The target was a putative pterin-4-alpha-carbinolamine dehydratase from Alphaproteobacteria: MVEKIPADAWALMSSGLPAWKKLEGSDAIKRVIKFDNFNQAWGFMTRIALEAERINHHPEWLNIYGKVEVTLTTHECDGLSERDIILARFIDATVHEMTTNQEKEHA

The starting design was an 88-residue minibinder: GASLLMKGILRYARKLVRGAEANGKSNNAVRAVKDALATISTEEELAALPEPTRKLFELIIRGFANDVKRDARAIAREERGEPPRPND

Predicted structure:
């Protein structure tokens, strides 16, 4: 059973996710990530897709060239759950890794 | 005294409170957990908390368990010689 995180607990439970914005009027979180090119955006999406399938929790997302907009919510509870936190943390770690590796190649 | 599991849960809860405060977020849930952390150290004391605060700790415990599980998978991969994952 997937348990919904109450709105008043979200700030506490998501304290490690400052890059994610809680959407107004819906119980979801969103992050917009911009990459230099499509190959980076596609590589990112591929990594997230594999993890999403492994944990059986999938994002709502939009990709335009180097831009990826990711929205997370848990339909089973009509809101946000620990599953959204878990995937958001994976997404953040993936963005960090890809940005750090890019800096090393140009340094 | 308090078990290693309980000490881990309390440490994790303190981390969440510090993170929320660092983000500039303070609300009734953050305050309730902060206040409880000043008074509890055992599973019995946690179980005696008022239901709203006890429910918050149930969420915290699940988050802690997911952190422990993630860390355990990273250690196991390292012992098998597998490359690290971004979230591990």
């Amino acid at each position: 059973m997937v348990e919904k995180i109450p709105a008043d607990a979200w700030a506490l439970m998501s304290s490690g996710l400052p890059a994610w914005k809680k959407l107004e009027g819906s119980d979801a979180i969103k992050r917009v990530i911009k990459f230099d090119n499509f190959n980076q955006a596609w590589g990112f999406m591929t990594r997230i897709a594999l993890e999403a399938e492994r944990i059986n929790h999938h994002p709502e997302w939009l990709n335009i060239y180097g831009k990826v907009e990711v929205t997370l919510t848990t339909h089973e509870c009509d809101g946000l759950s620990e599953r959204d936190i878990i995937l958001a943390r994976f997404i953040d770690a993936t963005v960090h890794e890809m940005t750090t590796n890019q800096e090393k190649e140009h340094a | 005294g308090a078990s290693l599991l309980m000490k881990g849960i309390l440490r994790y809860a303190r981390k969440l409170v510090r993170g929320a405060e660092a983000n500039g977020k303070s609300n009734n849930a953050v305050r309730a957990v902060k206040d409880a952390l000043a008074t509890i150290s055992t599973e019995e004391e946690l179980a005696a908390l008022p239901e709203p605060t006890r429910k918050l700790f149930e969420l915290i415990i699940r988050g802690f368990a997911n952190d422990v599980k993630r860390d355990a998978r990273a250690i196991a991969r390292e012992e098998r010689g597998e490359p690290p994952r971004p979230n591990d």

The site lay mainly on two target helices. One offered a nonpolar patch of A9, A11, L12 and M13, flanked by D8 and S15; the other carried the charged E82 and R89. Every structure was predicted, and every effect came from comparing computed interfaces rather than from measurement. Each round applied swaps to the working design, the best so far. Residues below belong to the binder unless assigned to the target.

Round 1 combined K15R and V30D, and was predicted to impair binding severely. K15 had only grazed target S15, whereas V30 had rested against target L12. The variant could not be placed reliably, but burying a carboxylate against leucine was a likely cost.

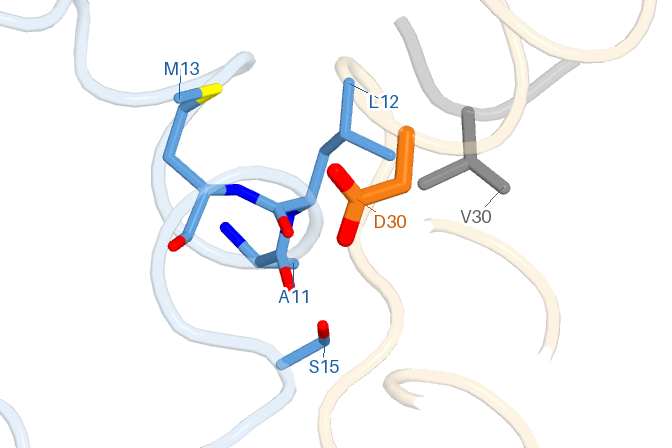
V30D overlaid on the earlier pose, with the old side chain gray, the new one orange and target A11, L12, M13 and S15 blue. Each close-up shows one of several predicted models, with close polar atoms joined by dashes; the discussion ignores those that don't recur across predictions.

In round 2, I60Y and N87M underperformed badly in silico. I60 had leaned on target L12, and N87 on target F90. No dependable complex emerged; tyrosine may have been too bulky for the space that isoleucine filled.

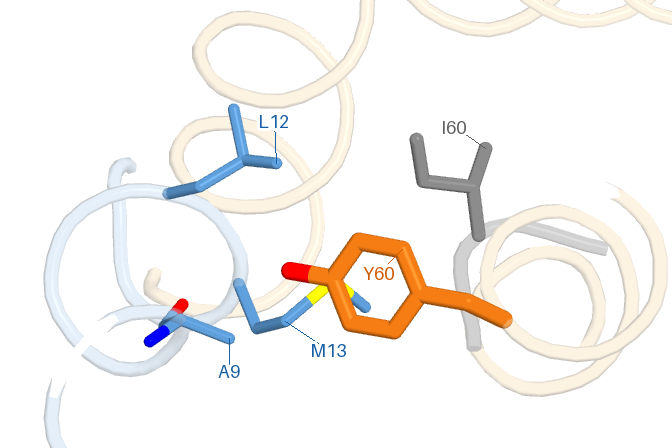
I60Y on the earlier pose, beside target A9, L12 and M13.

K15Q and N27E, in round 3, were predicted to be harmful. Q15 brushed target S15 as lysine had. E27 lay against target A11 but gave up the hydrogen bond to the target D8 backbone, perhaps because glutamate lacks asparagine's donor group. New contacts from A29 to target A9 and from R62 to target E82 apparently did not compensate.

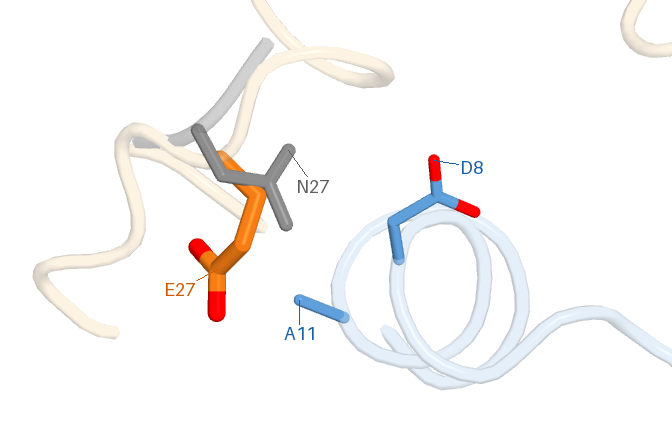
N27E with target D8 and A11.

Round 4 introduced D67E and N87D, which were predicted to improve binding greatly. The longer E67 kept the salt bridge to target R89, while residue 87 went from packing against target F90 to skimming target R89, F90 and A93. Extra negative charge near arginine may have helped, though the contacts hardly explained so large a gain. Both swaps entered the working design.

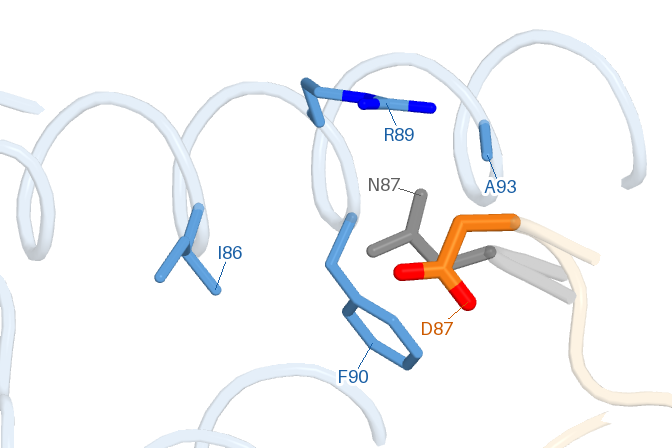
N87D with target I86, R89, F90 and A93.

Round 5 paired L16I with N66D and underperformed by a wide margin in silico. I16 retained its contact with target L12 and its backbone hydrogen bond to target S15, but lost target M13. D66 lost the hydrogen bond to target E82, plausibly because the two acids repelled each other.

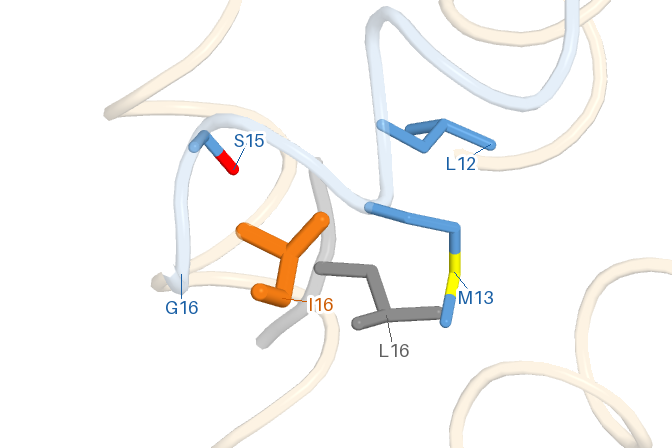
L16I among target L12, M13, S15 and G16.

For L59Q and R85D in round 6, the prediction was much weaker binding. Q59 still met target M13, but with a polar amide less suited to methionine. R85 had formed a salt bridge with target E51, despite lying near the like charge of target R54; D85 made no lasting contact.

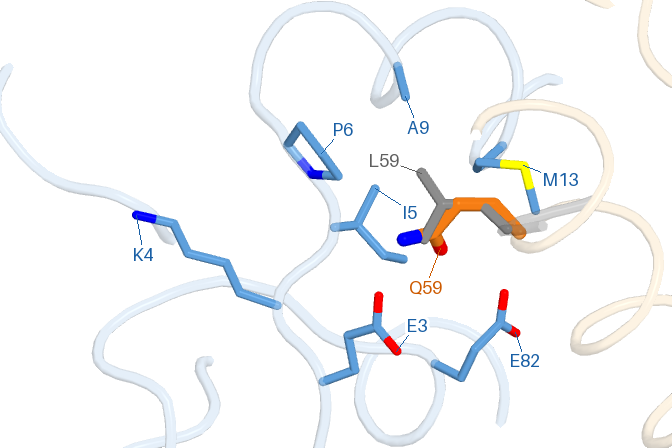
L59Q with surrounding target residues, including I5, M13 and E82.

N27S and P86D were predicted to be very harmful in round 7. They replaced the amide that bonded to the target D8 backbone and the ring that lay against target F90 and A93. Without a reliable placement of the variant, the new contacts were unknown.

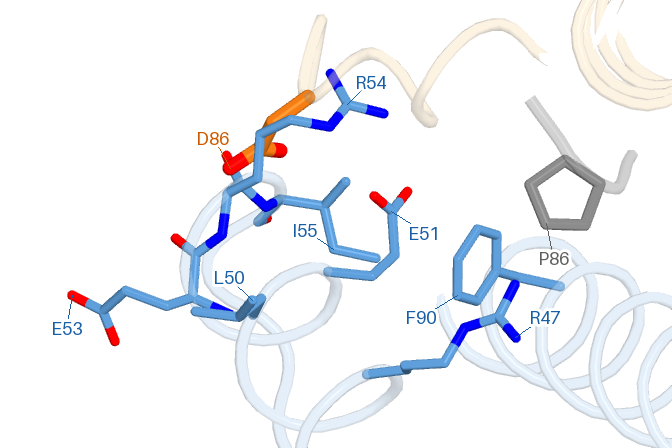
P86D on the earlier pose, near target E51, R54 and F90.

Round 8 tried N27S with E67D, and predicted binding fell steeply. Both swaps shortened polar side chains, one serving the target D8 backbone and the other target R89. Again the binder found no convincing position, leaving the cause uncertain.

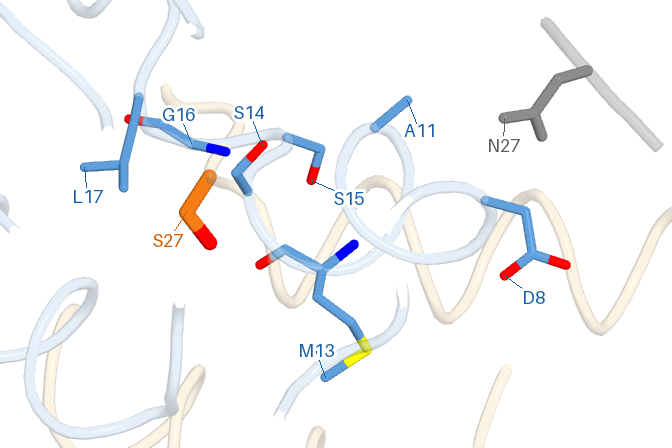
N27S on the earlier pose, near target D8, A11 and S14.

In round 9, E67D and P86D strongly underperformed in silico. D67 preserved the salt bridge to target R89, but D86 lost proline's contacts with target F90 and A93. This suggested that aspartate was a poor partner for that nonpolar surface, although neither swap was tested alone.

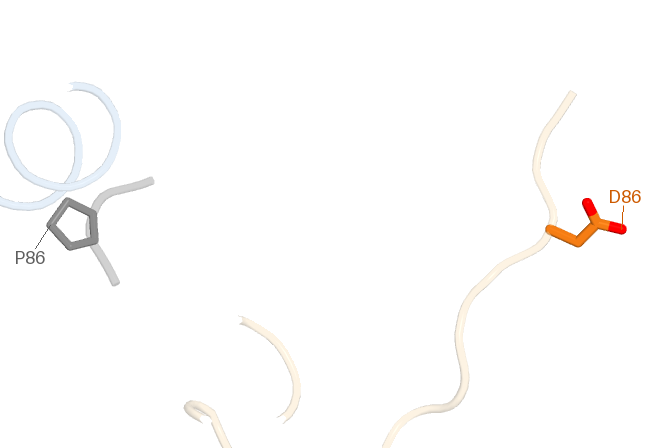
P86D with the old binder laid onto the new pose and no target residue near enough to draw.

The swaps of round 10, G63S and R70A, were predicted to impair binding. Glycine had lightly touched target E82, and serine added only glancing contacts with target M13 and R89. Alanine removed a positive charge from beside target R89, but also the packing against it. Y12 gained a hydrogen bond to target R89 and R73 settled against target R54, seemingly too little to offset the changes.

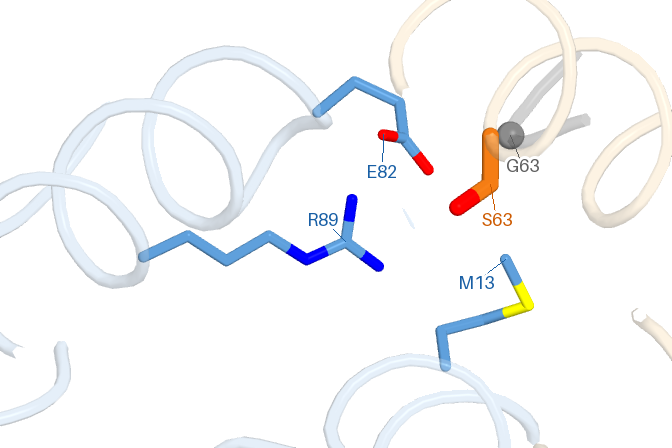
G63S with target M13, E82 and R89.

Round 11 brought A20G and L56D, with a large predicted loss of binding. A20 had sat at the edge of target A11, L12 and S15, and L56 had covered target A9. The modelled complex was unreliable. Glycine may have loosened the binder's first helix, while aspartate put charge at a nonpolar contact.

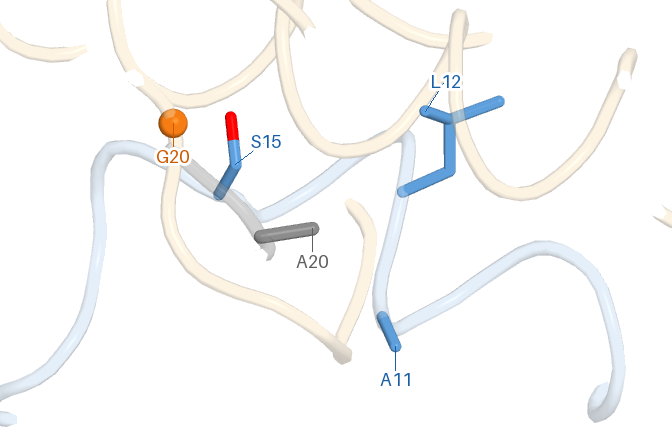
A20G on the earlier pose, facing target A11, L12 and S15.

N27S and D87K, in round 12, underperformed heavily in silico. Serine kept the hydrogen bond to the target D8 backbone, whereas K87 lost the faint contacts with target R89, F90 and A93. Reversing the charge near arginine offered one explanation, but every variant carrying N27S had fared poorly too.

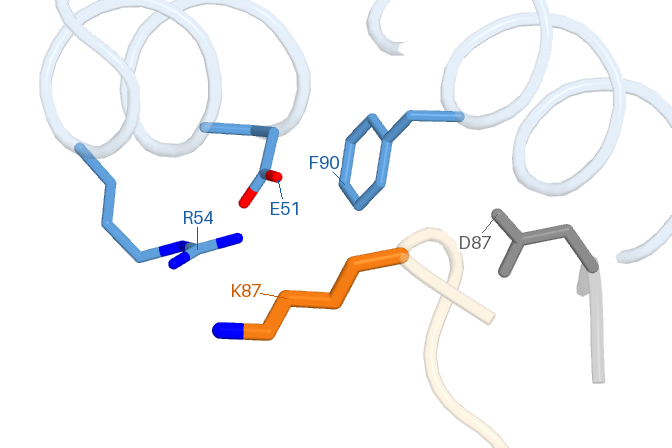
D87K with the old binder laid onto the new pose, near target E51, R54 and F90.

Round 13 made the swaps N23F and P86T, which were predicted to be highly harmful. Phenylalanine reached target P18, but its ring could not replace asparagine's hydrogen bond to the target S15 backbone. T86 lost the packing against target F90 and A93, as aspartate had before.

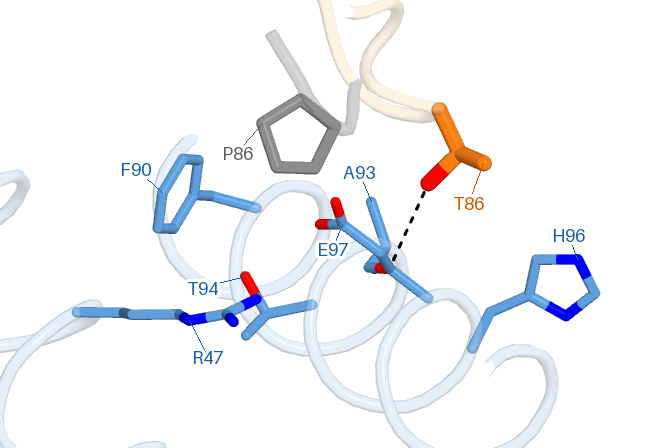
P86T with nearby target residues, including F90, A93 and E97.

With L16P and N66Y, round 14 was predicted to impair binding drastically. L16 had engaged target L12, M13 and S15, and N66 had bonded to target E82. No trustworthy arrangement was found. Proline lacks a backbone NH and probably disturbed the first helix, though the bulky tyrosine could also have contributed.

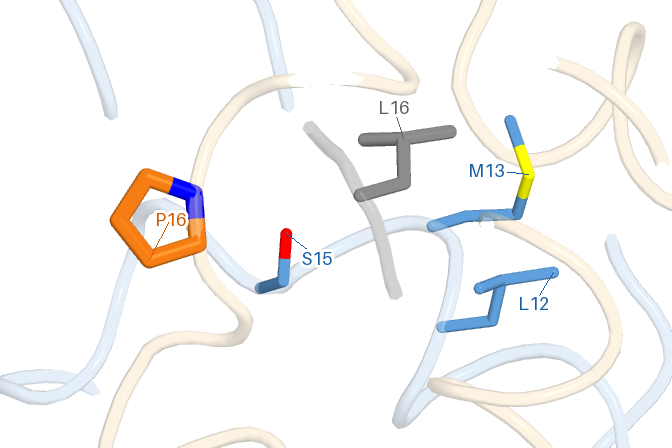
L16P on the earlier pose, beside target L12, M13 and S15.

In round 15, R62K and N66K underperformed in silico. K62 maintained the salt bridge to target E3, while K66 lay against target E82 without asparagine's hydrogen bond. An opposite charge, it seemed, was no automatic substitute for a well-placed amide.

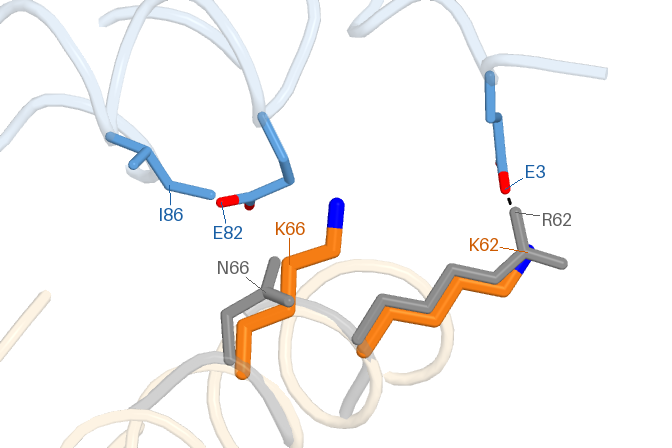
R62K and N66K with target E3, E82 and I86.

Round 16 joined A29T to D87N, a pair predicted to do substantial harm. Alanine had scarcely reached target D8 and A9; threonine packed against both and hydrogen-bonded to target D8, including its backbone. The neutral N87 lost aspartate's light contacts. A poorer result despite richer contacts hinted that the charge at 87 mattered, unless threonine carried a hidden cost.

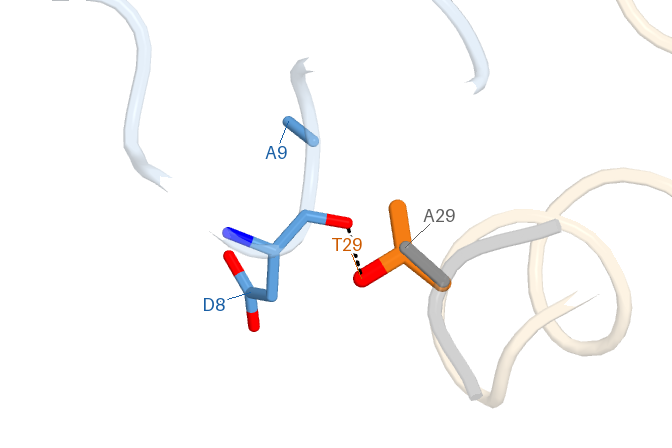
A29T with target D8 and A9.

A65G and E67D, in round 17, outperformed the working design in silico. Neither alanine nor glycine at 65 made a persistent target contact, and either acid at 67 paired with target R89, so these contacts did not explain the gain. Both swaps were carried forward. The result also suggested that the partners of E67D had been the greater problem in rounds 8 and 9.

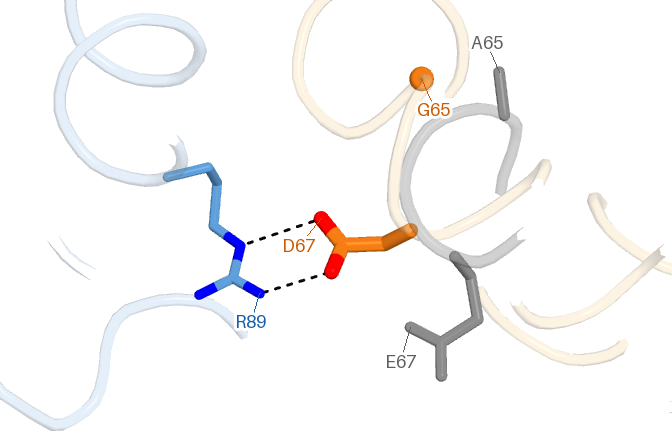
E67D and A65G with the old binder laid onto the new pose, alongside target R89.

Round 18 tested L59H and D87Y and was predicted to weaken binding. Leucine had nestled against target I5, M13 and E82. Histidine kept the first two, hydrogen-bonded to the third and reached target E3. K55 gained a salt bridge to target E3, but R62 lost its bridge to target E82, possibly through competition with histidine. D87 had no stable contact in this working design, and Y87 merely brushed target K104.

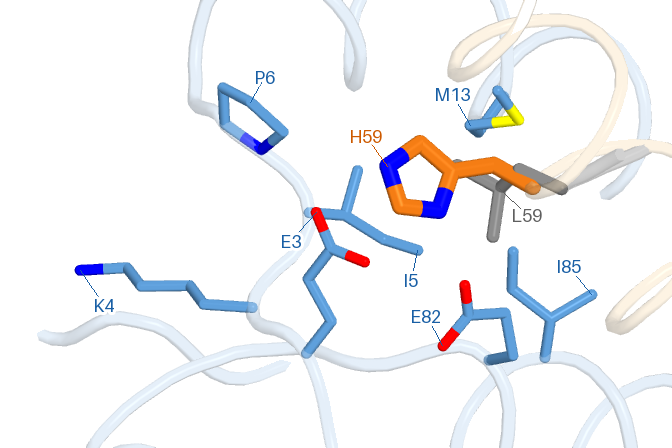
L59H among target residues including E3, I5, M13 and E82.

The best design overall was that of round 17: GASLLMKGILRYARKLVRGAEANGKSNNAVRAVKDALATISTEEELAALPEPTRKLFELIIRGFGNDVKRDARAIAREERGEPPRPDD

It far outperformed the start in silico, with a confidently predicted interface. Because position 67 had returned to aspartate, it differed only by A65G and N87D.

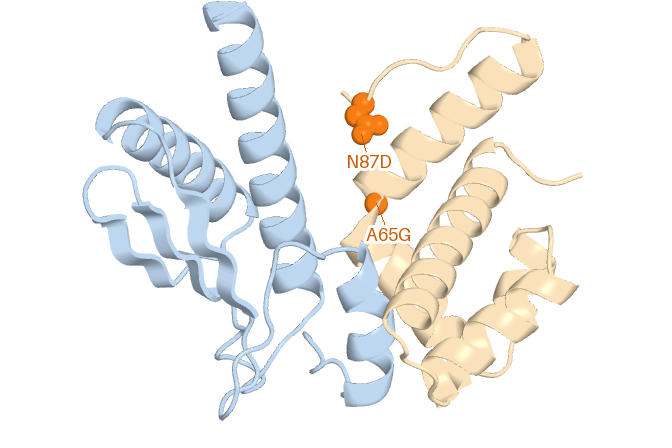
The final complex, with the target pale blue, the binder pale orange and the positions changed from the start as orange spheres.

For this target, the predictions favored a nonpolar center. L16, A20, V30 and V33 covered target L12, L56 met target A9, and L59, I60 and F64 gathered around target M13, with F64 also reaching target G16, L17, I85 and R89. Polar groups formed the rim: N27 bonded to the target D8 backbone, K25 to target S14, R62 paired with target E82, and an acid at 67 with target R89. The predictions also favored keeping asparagine at 23 and 66, proline at 86 and aspartate at 87, although none was a steady contact in the final model.

Since swaps came in pairs, the lessons for single positions remained inferences. The computed results argued against polar or charged side chains in the center, reshaping L16 or I60, proline or glycine at the first helix's contact positions, and trading established hydrogen bonds or salt bridges for additional contacts.